Mutating a nanobody against a DUF4251 domain-containing protein

The target is a DUF4251 domain-containing protein from Mucilaginibacter: MSKTIKTFIFILSFFLATQLSYGQKQLLSYEDMKYLIENNLGKADTFMVAKGYTITKSNIKKKTRTYMATMQGGTKSSVEVRADGRKIFVEIDTDDISQYNMIHNSIAQFLVTSGTVPADIQSYNVKDLGMIYISINDTVPYSPIRKDYDIHLVADKNITSYN

The starting nanobody, numbered sequentially along its chain: QVQLQESGGGLVQAGGSLRLSCAASGSIASAVQTGWYRQAPGKEREFVAAILRGGGTNYADSVKGRFTISRDNAKNTVYLQMNSLKPEDTAVYYCAVLLDDDTGEPYWGQGTQVTVSS

Predicted starting complex, target first:
Amino acid sequence: MSKTIKTFIFILSFFLATQLSYGQKQLLSYEDMKYLIENNLGKADTFMVAKGYTITKSNIKKKTRTYMATMQGGTKSSVEVRADGRKIFVEIDTDDISQYNMIHNSIAQFLVTSGTVPADIQSYNVKDLGMIYISINDTVPYSPIRKDYDIHLVADKNITSYN
Amino acid sequence: QVQLQESGGGLVQAGGSLRLSCAASGSIASAVQTGWYRQAPGKEREFVAAILRGGGTNYADSVKGRFTISRDNAKNTVYLQMNSLKPEDTAVYYCAVLLDDDTGEPYWGQGTQVTVSS
Repeated sequence: MSKTIKTFIFILSFFLATQLSYGQKQLLSYEDMKYLIENNLGKADTFMVAKGYTITKSNIKKKTRTYMATMQGGTKSSVEVRADGRKIFVEIDTDDISQYNMIHNSIAQFLVTSGTVPADIQSYNVKDLGMIYISINDTVPYSPIRKDYDIHLVADKNITSYN
Repeated sequence: QVQLQESGGGLVQAGGSLRLSCAASGSIASAVQTGWYRQAPGKEREFVAAILRGGGTNYADSVKGRFTISRDNAKNTVYLQMNSLKPEDTAVYYCAVLLDDDTGEPYWGQGTQVTVSS
């Protein structure tokens, strides 16, 4: 294989890898959730819009924001952030399995195997974030079967002022 | 609370341009987000473009590079410049303003029809 052909294949591989990374910007990672709990709602707005979300609800008295994105492939994610005293709540509702996998794969080792949590809810005690509760529900009884993932983070580490 | 009035819609041939305006009855300078949505017959309302309080903008992938949102706070008006229009852009376009109030929901205009003929 000539040097020119080997160079082209290498460059094409780089280009493909960077395209895959850009196509995942709307997926919220462990570090993205950490950012949301460590910052005020004004910074959350800028951050989530940069991730490709739109702000769909904002309530000053409830200290909440709701963000939505339509993913490539037509799946949707809804994110609610609420600051309540010393607690910060982040809820991700999504039918995108890649979003579920991104969070679950980073926290799987923190699974809590005891307690009174309902059997259809998985609980994780995650260092540096807080308690994460995940429930998984089928969205339709027939094909294609799609799942709804509800990921609830309850953080008790930071007090966020409403801005 | 704020009342919103869209204008600038109409019939245009593919490849053409339109500029939508949304006049607000009150200040939108402190709005969390001001933007445009659209709804084609038989489809859900979809996001088009938005501008944040701090000036940042966001666009749906289907309109990036063709549409530009802008805001004139002194006139309480937000604009959507639509270039290189396609038949797929045919929809009723709605202005939306998200205030940081206790309703929690956006304020909506009544919409303006944009029809792009091939």

All structures and effects on binding described here are computational predictions, and none has been measured.

Candidate 1. Q: What does D101->V do in the binder's CDR3? A: It is predicted to bind worse than the starting design. D101 only brushes target S58, N59 and I60, yet with valine there the nanobody cannot be placed with confidence. Such light contact does not explain the loss, though a hydrophobic branch may be a poor fit in this acidic stretch of the loop.

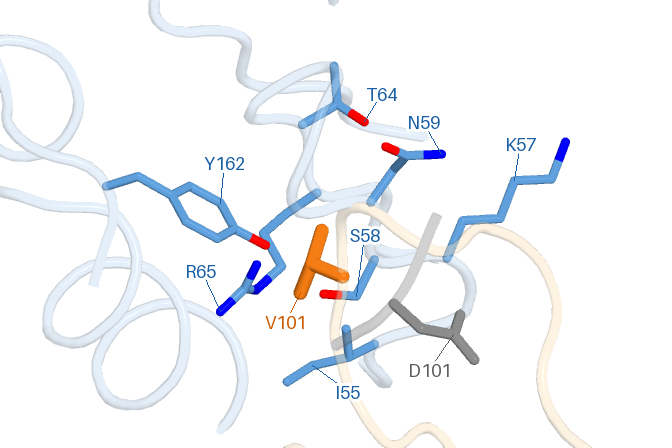
D101->V overlaid on the earlier pose near target S58, N59 and R65, with the old side chain gray, the new one orange and target residues blue. Dashes in these pictures mark polar contacts in a single prediction; only those that persist from model to model count as bonds in the text.

Candidate 2. Q: How does N58->K in CDR2 compare with the starting design? A: It comes out far behind in the prediction. Binder N58 rests against V49 on a target helix and hydrogen bonds to the backbone of target Y53. Lysine yields no reliable pose, perhaps because a long, charged side chain cannot reproduce the close fit of a short amide.

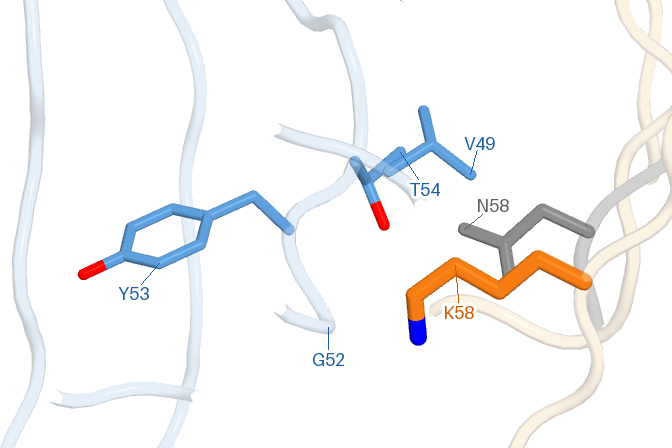
N58->K beside target V49, G52, Y53 and T54.

Candidate 3. Q: What happens with V32->Y/D101->Q/D102->H, spanning CDR1 and CDR3? A: A much weaker binder is expected. V32 lies against target I55, and D101 is at the edge of the contact. D102 makes a backbone hydrogen bond to target N59 and meets K61 through both packing and a salt bridge. The variant has no dependable placement. Removing acids near a target lysine could contribute, but the effects of these mutations cannot be separated.

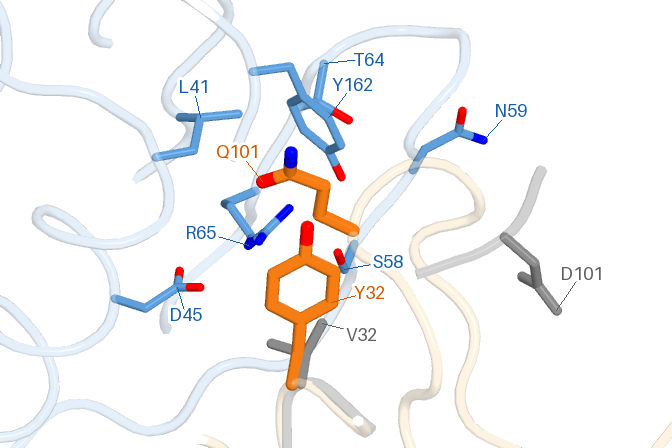
V32->Y and D101->Q overlaid on the earlier pose, with target D45, S58, N59 and R65.

Candidate 4. Q: How does leucine fare in CDR3, as D100->L? A: The variant is predicted to bind far worse. Binder D100 hydrogen bonds to target S58, leans on I60 and forms a salt bridge with R65. Leucine is similar in size but has no polar tip, and the pose becomes uncertain. This suggests that greasy contact with I60 cannot stand in for hydrogen bonding here.

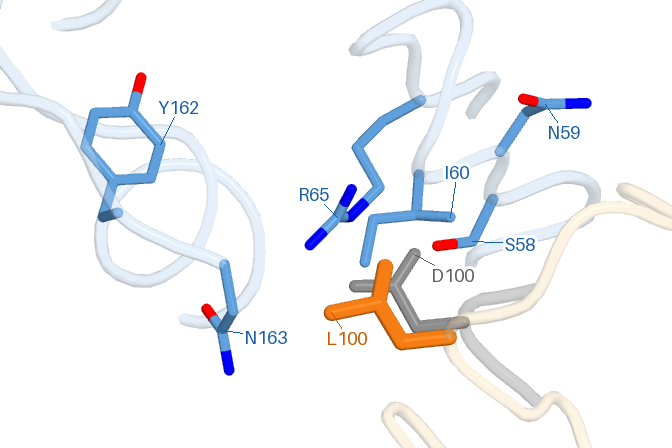
D100->L among target S58, N59, I60 and R65.

Candidate 5. Q: What is the effect of V32->E/L52->R/T57->F in CDR1 and CDR2? A: The prediction puts it well behind the starting design. Binder V32 and L52 both touch target I55, L52 also meets V49, and binder T57 just grazes V49. No convincing complex emerges after the change. Placing charges against this hydrophobic patch may be costly, although no single mutation can be blamed.

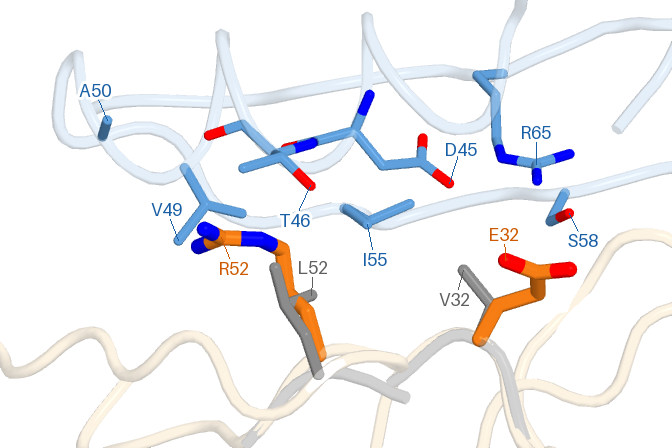
L52->R and V32->E overlaid on the earlier pose near target D45, V49, I55 and R65.

Candidate 6. Q: What about N58->L/D100->W/G104->L, in CDR2 and CDR3? A: This is expected to be a far weaker binder. Beforehand, binder N58 bonds to the backbone of target Y53, D100 engages target S58 and R65, and G104 pairs backbone to backbone with S58. Hydrophobic replacements leave the binding mode unresolved. Lost polar groups and added bulk are both plausible causes.

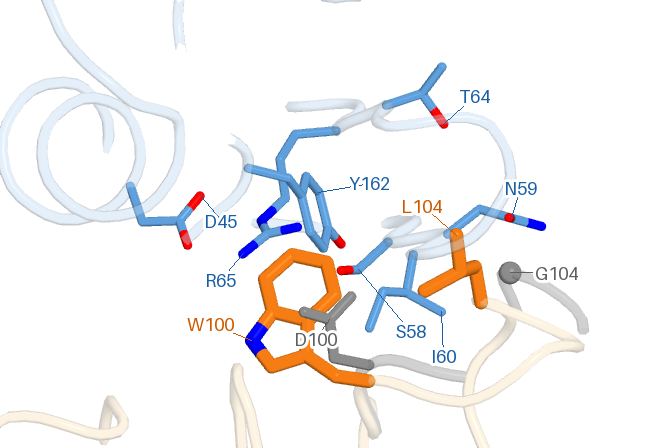
D100->W and G104->L overlaid on the earlier pose, with target S58, N59, I60 and R65.

Candidate 7. Q: Where does L52->I/D100->Y/D101->N, also in CDR2 and CDR3, stand? A: It is predicted to bind much worse, with no trustworthy pose. The mutations alter the shape of the side chain on target V49 and I55, put a ring where D100 meets S58 and R65, and neutralize the peripheral D101. Tyrosine is the most drastic change and may be too large, but it is not tested alone.

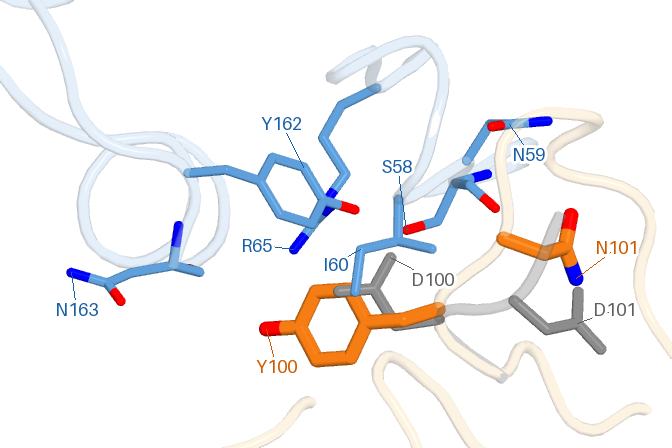
D100->Y and D101->N overlaid on the earlier pose near target S58, I60, R65 and Y162.

Candidate 8. Q: What does D100->N do in CDR3? A: It comes out ahead in the prediction and becomes the best design so far. Asparagine keeps the hydrogen bond to target S58 and the packing against I60. It gives up the salt bridge with R65 but adds a hydrogen bond to the I60 backbone. An amide can donate hydrogen bonds as well as accept them, so, taken with the leucine result, this position seems to need a compact polar group more than a charge.

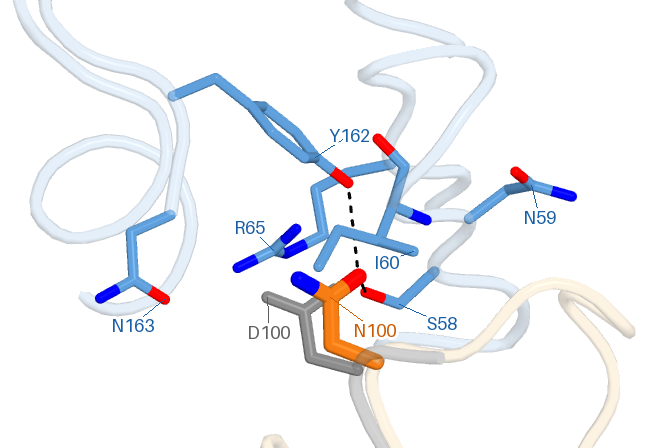
D100->N with target S58, N59, I60 and R65.

Candidate 9. Q: With N100 in place, how does L52->S in CDR2 fare? A: A stronger binder is expected, and the mutation is carried forward. Leucine packs against target V49 and I55, whereas serine scarcely reaches V49. Its neighbors adjust: binder Q33 now touches target T54, and binder N58 trades packing on V49 for a hydrogen bond to that residue's backbone and contact with G52. Binder V32 loses a contact with target R65, and binder K64 no longer sits near the like-charged target K25. The smaller side chain may let CDR2 settle more comfortably against the end of the helix.

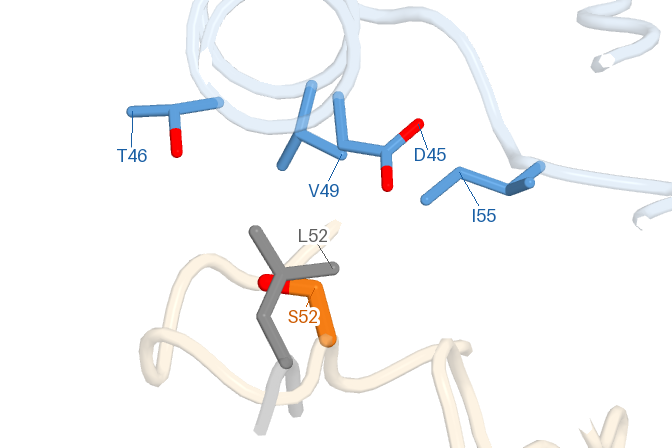
L52->S beside target D45, T46, V49 and I55.

Candidate 10. Q: What happens when P106->T is added to the N100/S52 design? A: The variant falls far behind in the prediction. P106, late in CDR3, makes only glancing contact with target T56, which does not account for the uncertain pose seen with threonine. Proline restricts the backbone, so it may help hold the loop in shape.

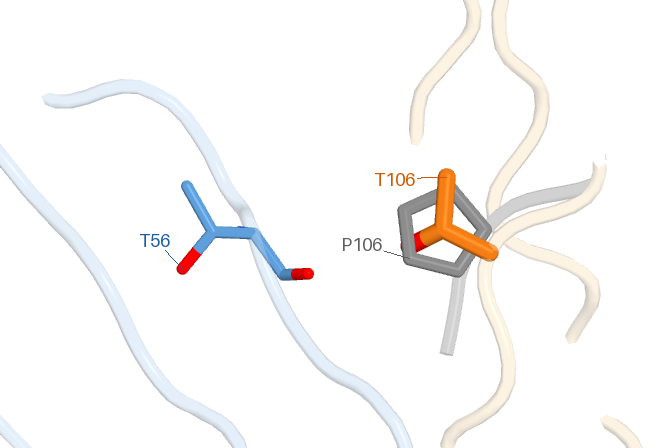
P106->T overlaid on the earlier pose next to target T56.

Candidate 11. Q: How does D102->S in CDR3 compare with the best design so far? A: It is predicted to bind far worse. In that design, D102 makes a backbone hydrogen bond to target N59 and lies against K61. Serine keeps no consistent contact with the target, and the nanobody adopts a different pose. An acid near K61 may help hold the loop in place, even though the parent design shows no salt bridge there.

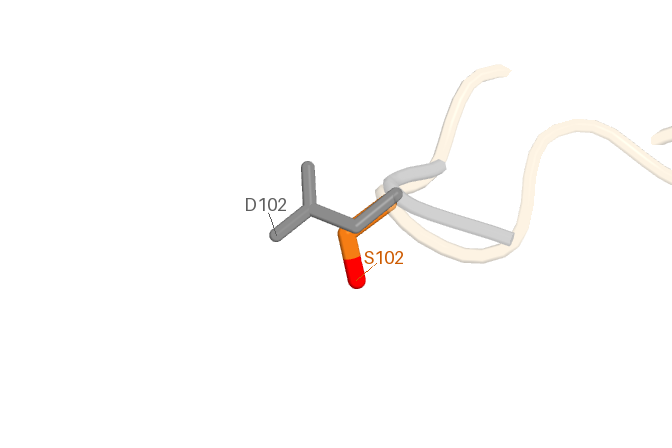
D102->S with the old binder laid onto the new pose, and no target residue close enough to draw.

Candidate 12. Q: And D102->Y at the same position? A: Again, a much weaker binder is expected. With tyrosine there is no well-defined complex in which the contacts with target N59 and K61 could be traced. Since a small and a large neutral residue both do poorly, the missing negative charge is a likelier cause than size alone.

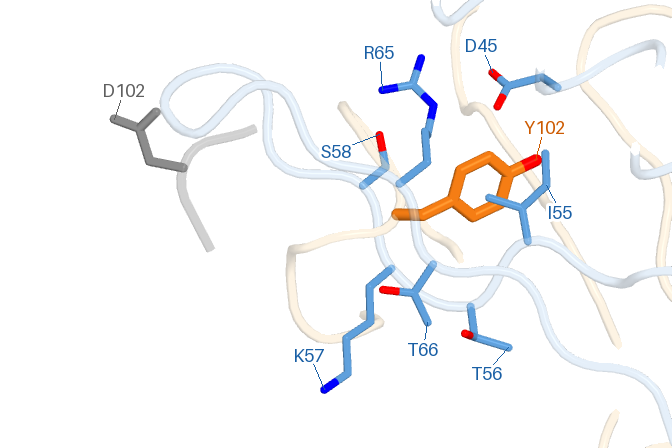
D102->Y overlaid on the earlier pose, with target I55, K57, S58 and R65.

Candidate 13. Q: What does E105->R do in CDR3? A: The prediction places it far behind the best design so far. Binder E105 lies along K57 on the target strand and forms a salt bridge with it. Arginine would face that lysine with another positive charge, which probably explains why no reliable pose is found.

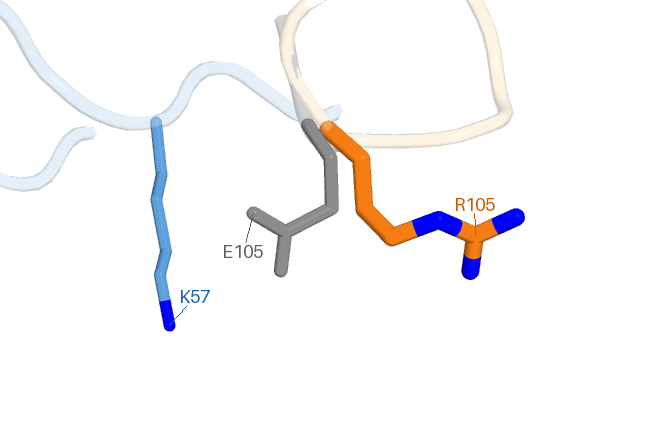
E105->R overlaid on the earlier pose beside target K57.

Candidate 14. Q: How does E105->K fare? A: It too is predicted to bind much worse. Lysine likewise removes the acidic partner of target K57 and leaves the placement in doubt. The agreement between the two basic residues points to charge, although no neutral residue is tried to separate lost attraction from added repulsion.

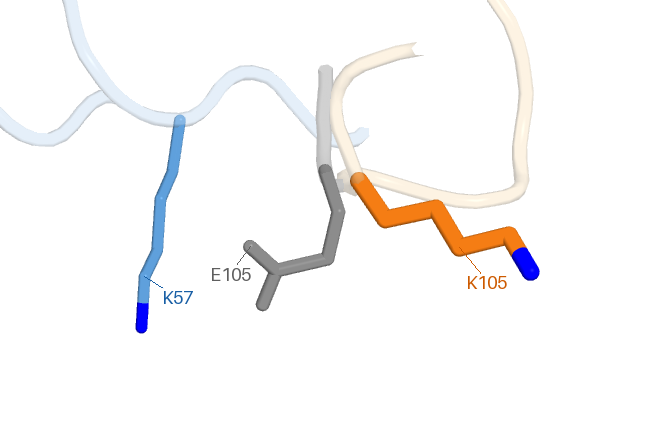
E105->K overlaid on the earlier pose beside target K57.

Candidate 15. Q: What is the effect of V32->L/L99->I/G104->D in CDR1 and CDR3? A: It comes out ahead in the prediction and replaces the N100/S52 design as the best so far. Binder position 32 moves its packing from target I55 to R65. Where L99 hardly meets target S58, I99 makes a backbone hydrogen bond to it. D104 retains glycine's backbone pairing with S58 and adds a hydrogen bond to N59 and a salt bridge with K62. Nearby, binder D102 regains its salt bridge with K61, while N100 loses a hydrogen bond to R65. Another acid plausibly suits this lysine-rich loop, but the predicted gain belongs to the mutations as a set.

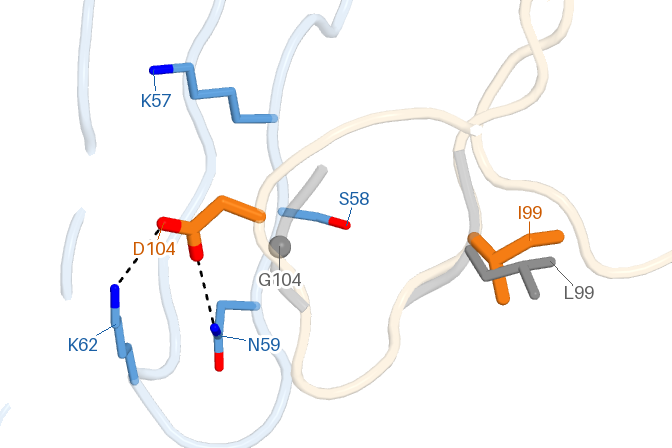
G104->D and L99->I with target K57, S58, N59 and K62.

Candidate 16. Q: On this updated design, what does P106->S do? A: The variant is expected to be a far weaker binder. Proline still only skims target T56, and serine, like threonine, gives no dependable pose. The contacts offer no explanation, but both results fit a role for proline in shaping CDR3.

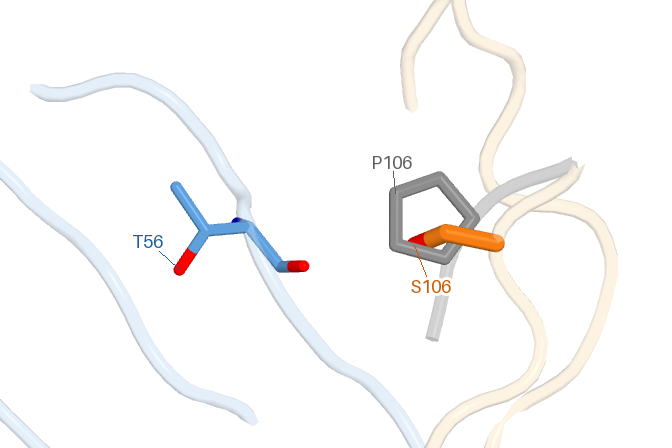
P106->S overlaid on the earlier pose next to target T56.

Candidate 17. Q: How does D102->E compare with the best design so far? A: The two are about level in the prediction, and D102 stays. Glutamate preserves the backbone hydrogen bond to target N59 and the packing against K61, though not the salt bridge. Alongside the serine and tyrosine results, this suggests that having an acid here matters more than forming that exact ion pair.

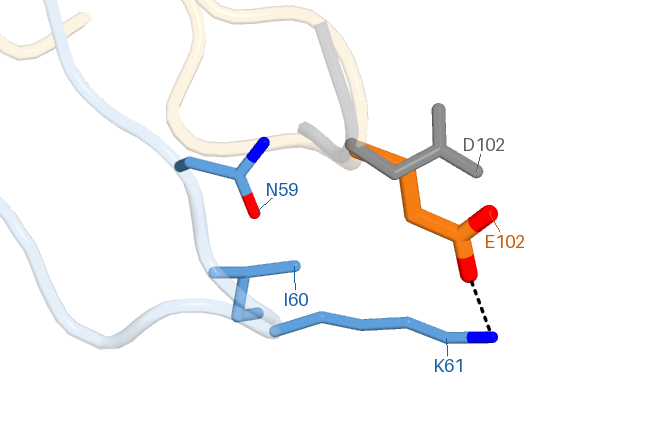
D102->E with target N59, I60 and K61.

The best design overall is candidate 15, which carries V32->L/L52->S/L99->I/D100->N/G104->D. It is predicted to bind far better than the starting nanobody, with a confidently modelled interface.

Its sequence is: QVQLQESGGGLVQAGGSLRLSCAASGSIASALQTGWYRQAPGKEREFVAAISRGGGTNYADSVKGRFTISRDNAKNTVYLQMNSLKPEDTAVYYCAVLINDDTDEPYWGQGTQVTVSS

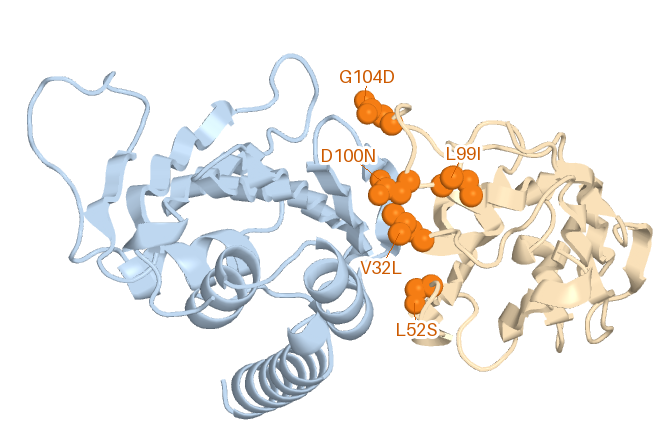
The final complex, with the target pale blue, the binder pale orange and the side chains that differ from the start as orange spheres.

The predictions favor a CDR3 that follows the target strand from I55 to N59 and continues along the loop from I60 to K62. Binder L98 supplies hydrophobic packing along the strand, while the backbones of I99, D101, D102 and D104 hydrogen bond to target S58, N59 and I60. Position 100 does best with a compact amide. Acids at binder positions 102, 104 and 105 face target K61, K62 and K57. Either acid serves at 102, and the support for D104, as for L32 and I99, comes only from a combined change.

Outside CDR3, the predictions favor a small serine at binder position 52 near target V49, and asparagine at 58 to bond with the backbone of V49 and Y53. Binder Q33 and framework F47 cover target T54, Q33 also holds I55, and L32 rests on R65.

The changes to avoid, by these predictions, are a positive charge at binder position 58 or 105, a hydrophobic residue at 100 or 101, and loss of the acid at 102. Proline is best kept at 106, even though it makes little contact with the target.